Designing a minibinder against DNA polymerase V from Pseudomonadaceae

An exposed β-strand offers backbone hydrogen bonds to any partner that lines up with it, so the side chains must decide which alignment is preferred. This site on DNA polymerase V from Pseudomonadaceae, possibly one domain of the protein, poses that problem on strands that mix hydrophobic and charged residues. Nothing here is assayed: structures and effects on binding are all model predictions.

Target sequence: MDAFKTRGRRLAQLALSQARLKITGFQSPAEDHAQLPLSIDEAIGWGAPNLWLWLVNSEALAGLSIHQGDVLVVDRAGSVEPGRAVIVVADCEHRLCTVLSDQERHQLLATIGSDGHPRPLDLIGEVELWGVVDFLMRDLRP

Starting binder, 64 residues: SNEIVYEVPLPPEPVIKIIVEVGDKVVPILIEPGQRILFRGENFEIEFIRYEDGSLKIIVRPRN

Predicted structure:
């Protein structure tokens, strides 16, 4: 799967409690604030080197509103927390699942399909965390 | 309700790039005229709507 391709415009930073937006241009001179200045900026890294794009190819977490065709932004250095969607490597395969918690520190991997019922993963071998899902992008084209 | 709406006039470029910064994470998004893209984080959602005339509407809402 190819990552999303990016080209940009610089526009304005939008304030949100946990997010900022910049729109960067790559080739169009804009002359007033009805048209924002367009410049070619090098992307300041596409996020950290630990961020990856993941195209969802299953309905394993449809109960968390994650569906085939969605693109996840996955942090390879992220911390596992209960309720988060994660990607693990089990049986030499990358698996999309979620972390369920008990009241202590024990964590269980599960899928949550469209029926909303958690189903623990039946894993025989070792499981390695590959990354933690931070964001989702979805094309809402009708 | 709890939405914040920004309307952004843009030149009619075929593709624009939006840089979303959340904490120390930077996510680029490409958007063409006629596209509508949802960007969802843990406690917020952002919809980017690029109209056929090239202008951009941005809707930000909290998420529970």

At the start, binder strand 2 pairs with the target's R20 to T24, strand 4 pairs with its L136 to L140, and strand 3 lies against its V73, F135 and M137. A script chooses the mutations, and each trial is built on and compared with the best design so far. Residues belong to the binder unless marked as the target's.

Trial 1 makes E21→K and V60→I. E21 pairs with the backbone of target R20 and forms salt bridges with target R20 and K22, while V60 touches target L16. The variant scores about level with the start and is not kept. The pose shifts and neither new residue holds a steady contact. Lysine should suit those basic neighbours poorly, so the contacts leave the tie unexplained.

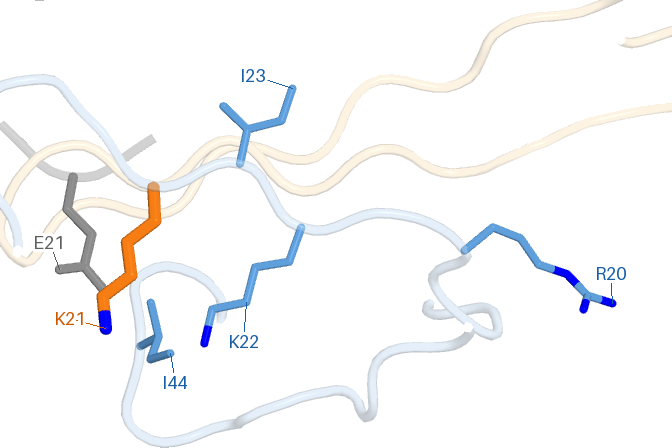
E21→K near target R20 and K22, with the old side chain gray, the new one orange and target residues blue. Throughout, dashed lines are the polar contacts of just the one model drawn; some don't hold up in repeat predictions, and the text doesn't count them.

Trial 2 makes I29→V and G41→A. I29 rests on target M137, and loop residue G41 grazes target D134 and F135. This pair scores above the start and is carried forward. In a shifted pose, V29 only brushes target M137, while A41 packs against target F135. The added methyl may fill a small gap, though either mutation could be responsible.

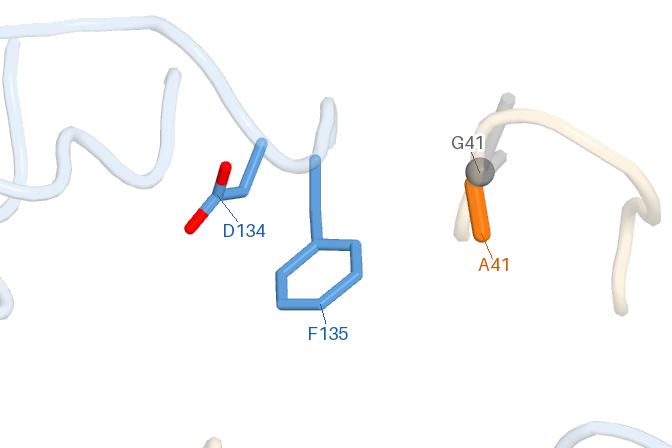
G41→A beside target D134 and F135.

Trial 3 tries I16→V and F44→Y. I16 lightly touches target I23, T24 and F26, and F44 now lies on target Q18 and A19. By the model, the variant is less likely to bind. V16 ends up near target S17 and Y44 on target I23, suggesting that the binder has slipped along the site.

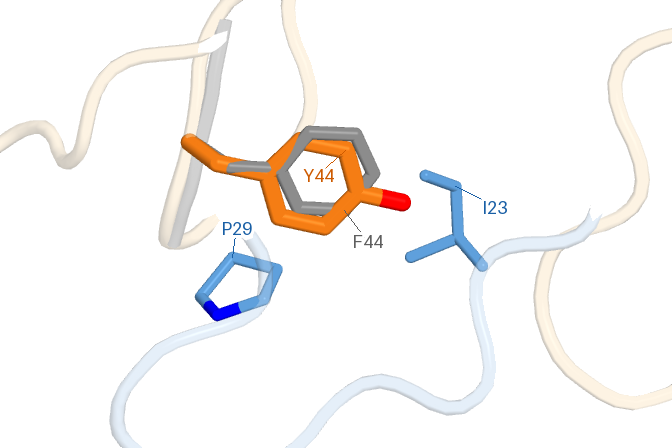
F44→Y with target I23 and P29, the old binder laid onto the new pose.

Trial 4 combines E21→Y, at the salt bridges to target R20 and K22, with F39→V, whose ring covers target F135 and M137. It scores far below the best design so far. The pose moves: Y21 pairs with target I23, and V39 keeps only target M137. Since the salt bridges also vanish in trial 1 without penalty, the lost ring is a plausible cause.

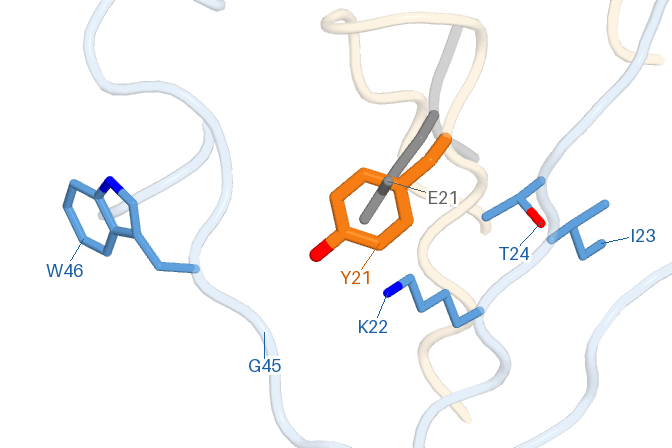
E21→Y with target K22, I23 and T24, the old binder laid onto the new pose.

Trial 5 makes I18→A, which skims target K22 and I23, and F44→L, which sits on target Q18 and A19. The design scores below the best so far. A18 has no steady partner and L44 moves to target L36. Smaller side chains may locate the binder less firmly.

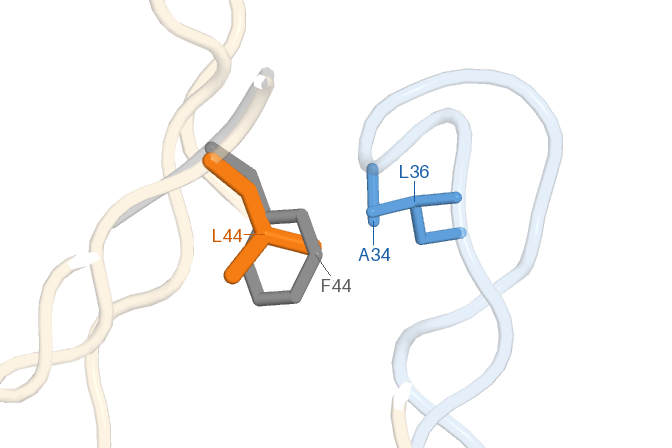
F44→L with target A34 and L36, the old binder laid onto the new pose.

Trial 6 makes L38→F and F48→K. L38 pairs with target R138 and packs on target R138 and L140, while F48 touches target L21. The model finds binding far less likely and cannot place the binder confidently. Crowding at the paired strand or a charge in hydrophobic packing could each explain this.

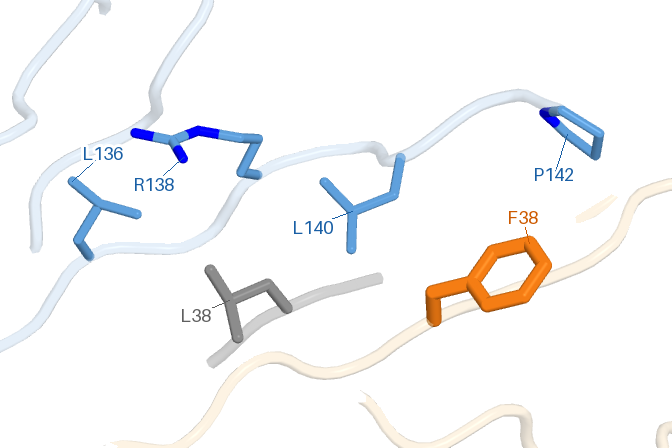
L38→F near target R138 and L140, the variant laid onto the earlier pose.

Trial 7 pairs I4→E, which has no steady contact, with F44→Y, on target Q18 and A19. It scores above the best design so far, and both mutations stay. E4 hydrogen-bonds to target S17, Y44 hydrogen-bonds to the backbone of target Q18, and I16 settles on target I23. The polar groups appear to suit this loop. F44→Y also features in trial 3, so the outcome depends on its companion mutation.

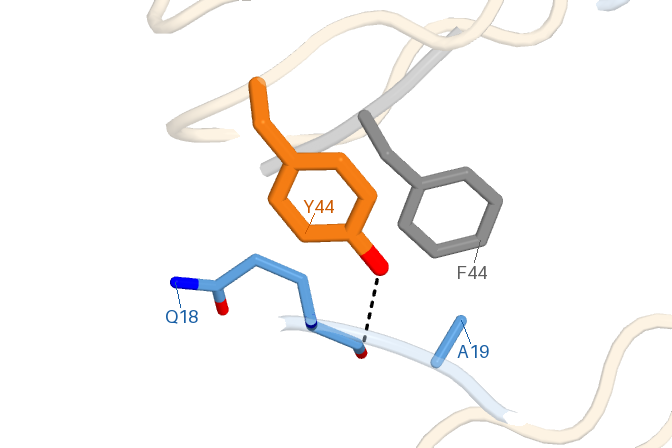
F44→Y beside target Q18 and A19.

Trial 8 makes L10→K and P28→L, which touch target L11 and I44 respectively. The result scores far below the best so far. K10 finds no partner, L28 hardly reaches target L21 and L38, and the shifted strand 1 loses target L14, L16 and S17. Lysine is probably a poor match for target L11, and proline's shape may matter too.

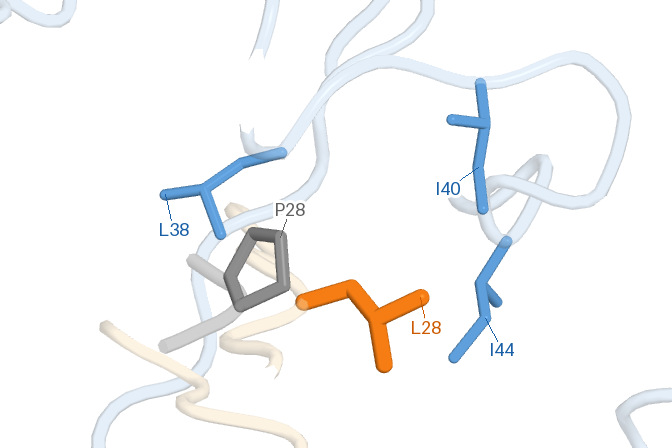
P28→L near target L38, I40 and I44.

Trial 9 tries V20→E, which packs on target L21, and L56→K, which just reaches target I23. Binding is far less likely, by the model, and no reliable pose emerges. Both mutations put charge near hydrophobic side chains, where shedding water is probably costly.

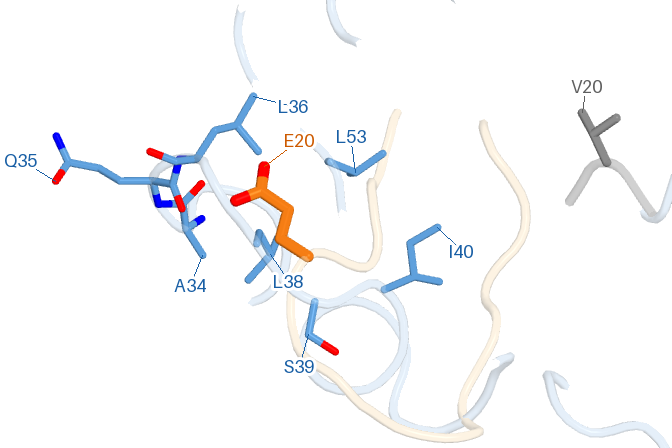
V20→E with target L36, L38 and I40, the variant laid onto the earlier pose.

Trial 10 makes P33→L and Y51→N, neither in steady contact with the target. By the model this design is more likely to bind, and it becomes the best so far. The new residues also stay off the target. Elsewhere, P14 gains target Q27, and K17 and P28 gain target F4, while V8 loses target L14. Any benefit seems indirect, and the contacts do not reveal its source.

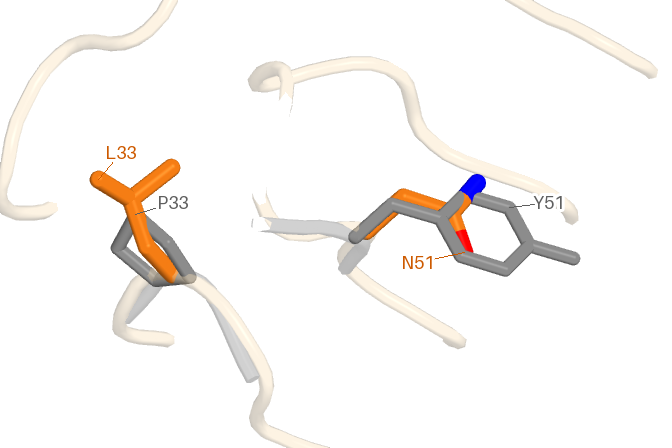
P33→L and Y51→N, with no target residue close enough to draw.

Trial 11 makes V15→F and Y44→K. V15 pairs with and packs on target F26, and Y44 bonds to target Q18. The variant scores far below the best so far. The binder shifts, taking F15 to target L14 and K44 to target F26. Extra bulk at 15 or the lost tyrosine may unseat it.

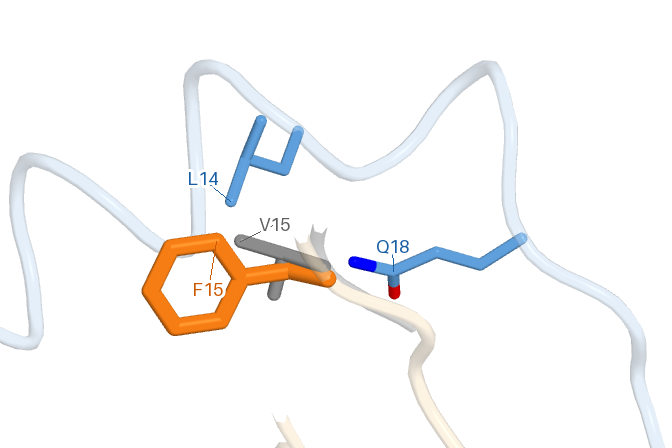
V15→F with target L14 and Q18, the old binder laid onto the new pose.

Trial 12 makes Y6→L, which lies across target L14 and L16, and R36→L, which pairs with and packs on target L140. The model rates binding far less likely and offers no dependable pose. Leucine may lack the reach of either original residue.

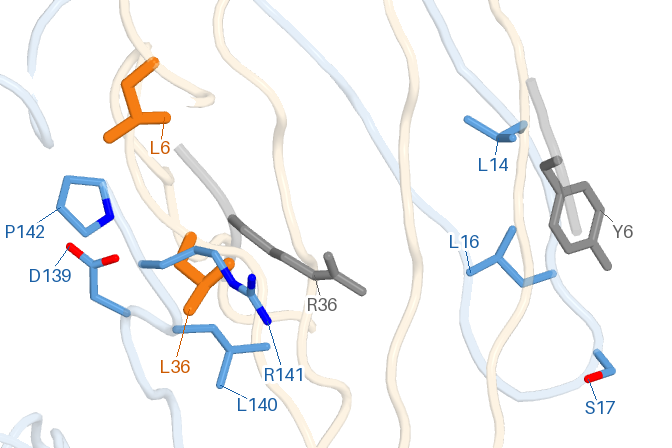
Y6→L and R36→L with target L14, L16 and L140, the variant laid onto the earlier pose.

Trial 13 makes E4→I and K25→N. E4 bonds to target S17, while K25 forms salt bridges with target D75 and D134 and packs on target L51 and F135. This scores far below the best so far. In the shifted pose, I4 meets target F26 and Q35, and N25 retains only target F135. Short, neutral asparagine cannot replace those salt bridges, which probably adds to the cost of undoing I4→E.

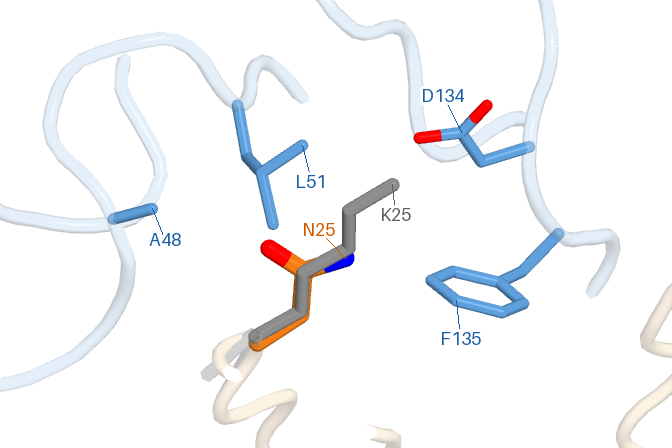
K25→N with target L51, D134 and F135, the old binder laid onto the new pose.

Trial 14 makes Q35→E and I37→T. Both old residues pack on target D139, and Q35 also hydrogen-bonds to it. The variant is far less likely to bind, by the model, with no confident placement. Glutamate may repel the aspartate, and threonine offers less hydrophobic surface.

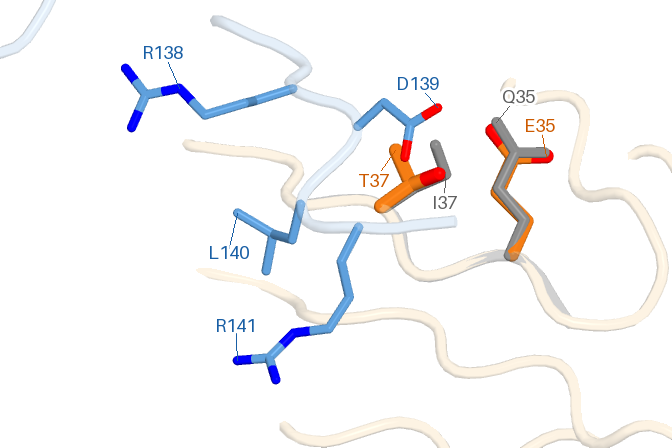
Q35→E and I37→T near target D139, the variant laid onto the earlier pose.

Trial 15 tries V15→L, paired with target F26, and V26→G, resting on target W46. It scores far below the best so far. The binder adopts a different pose, with L15 out of contact and G26 paired with target H94. Valine favors strand geometry, so losing it may loosen either strand.

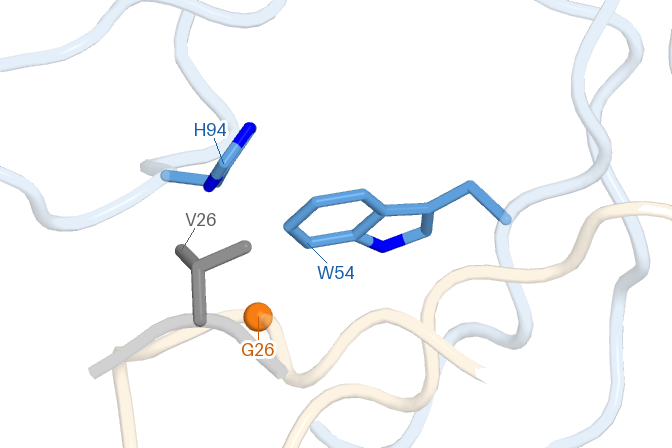
V26→G with target W54 and H94, the old binder laid onto the new pose.

Trial 16 makes E13→D and I37→F. E13 forms a salt bridge with target R9 and touches target G25, while I37 touches target D139. The pair scores below the best so far. D13 keeps the bridge and adds target F26 and Q27, and F37 spreads over target M137 to D139. However, V15 loses its packing on target F26 and V60 on target L16, so the new contacts may displace more useful ones.

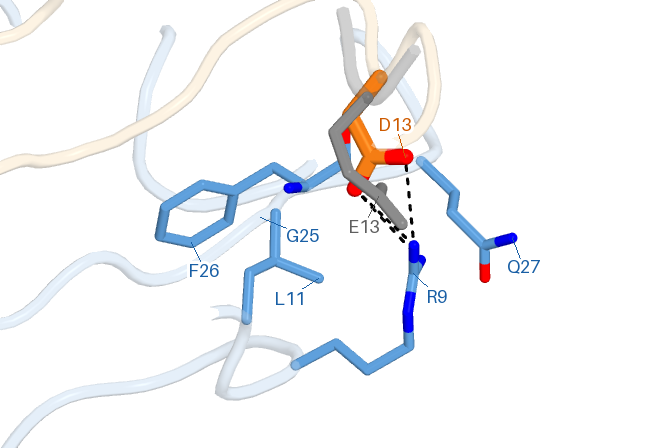
E13→D with target R9, G25, F26 and Q27.

Trial 17 makes L10→F, on target L11, and I16→A, on target I23. The model judges binding less likely. F10 moves onto target I23, A16 loses contact, and the salt bridge from E13 to target R9 disappears. As in trial 3, a smaller residue at 16 accompanies a shift, hinting that isoleucine helps hold the alignment.

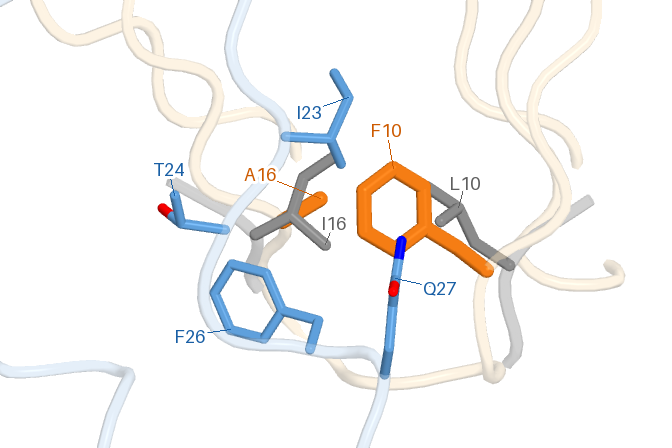
L10→F and I16→A near target I23 and F26, the old binder laid onto the new pose.

Trial 18 combines Q35→L, bonded to target D139, with R40→I. R40 pairs with target L136 and hydrogen-bonds to the backbone of target S65, despite the nearby positive charge of target R138. The design scores far below the best so far, and its pose is unresolved. Neither new side chain can hydrogen-bond, which may weaken both ends of strand 4.

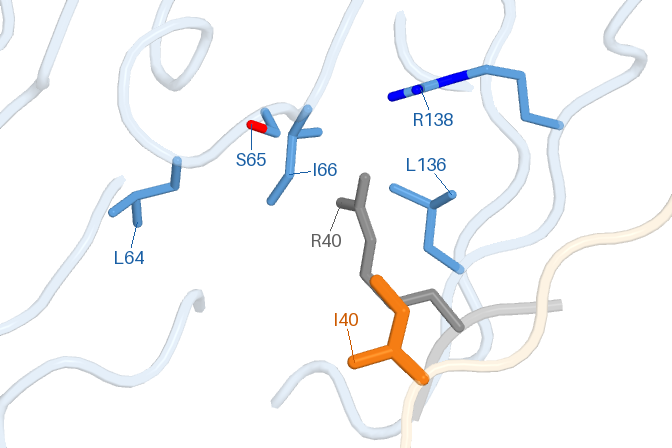
R40→I near target S65, L136 and R138, the variant laid onto the earlier pose.

Trial 19 makes I19→V, whose backbone pairs with target K22, and Q35→L, at target D139. By the model, binding is far less likely, and no trustworthy pose appears. Valine should preserve backbone pairing, so suspicion falls on losing Q35, although no variant isolates it.

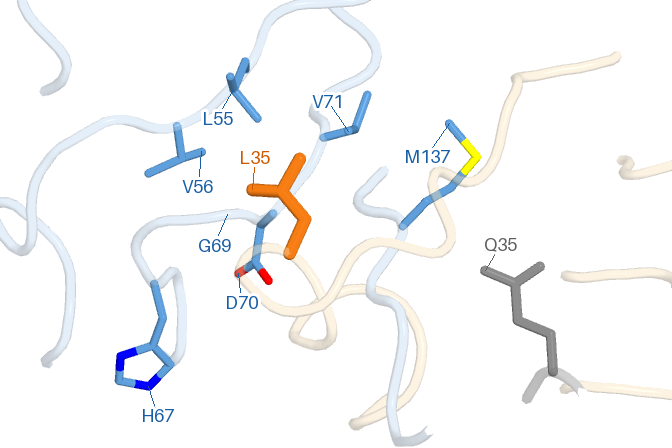
Q35→L with target H67, D70 and M137, the variant laid onto the earlier pose.

The best design overall comes from trial 10 and carries I4→E, I29→V, P33→L, G41→A, F44→Y and Y51→N. It scores far above the start, with a confidently predicted interface.

Final sequence: SNEEVYEVPLPPEPVIKIIVEVGDKVVPVLIELGQRILFRAENYEIEFIRNEDGSLKIIVRPRN

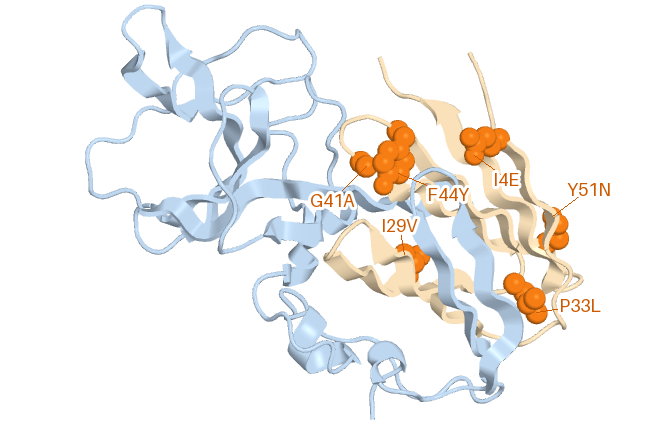
The final complex, with the target pale blue, the binder pale orange and side chains that differ from the start as orange spheres.

The predictions favor a binder that pairs with two target strands, through V15 to E21 and R36 to R40, and keeps hydrophobic side chains around them. These include V15 on target F26, I16 and I18 on target I23, V20 and F48 on target L21, and V27, F39 and a small A41 around target F135. Y6 and L10 cover the target's L11 to L16 stretch.

The favored polar groups are lysine at 25 for target D75 and D134, glutamine at 35 for target D139, arginine at 40 for target S65, and glutamate at 4 with tyrosine at 44 for target S17 and Q18. The charge at 21 seems more negotiable. The predictions argue against putting charges into hydrophobic packing, shrinking I16, enlarging V15, or replacing Q35 with an acid or leucine. Because mutations come in pairs, each single-position preference remains an inference.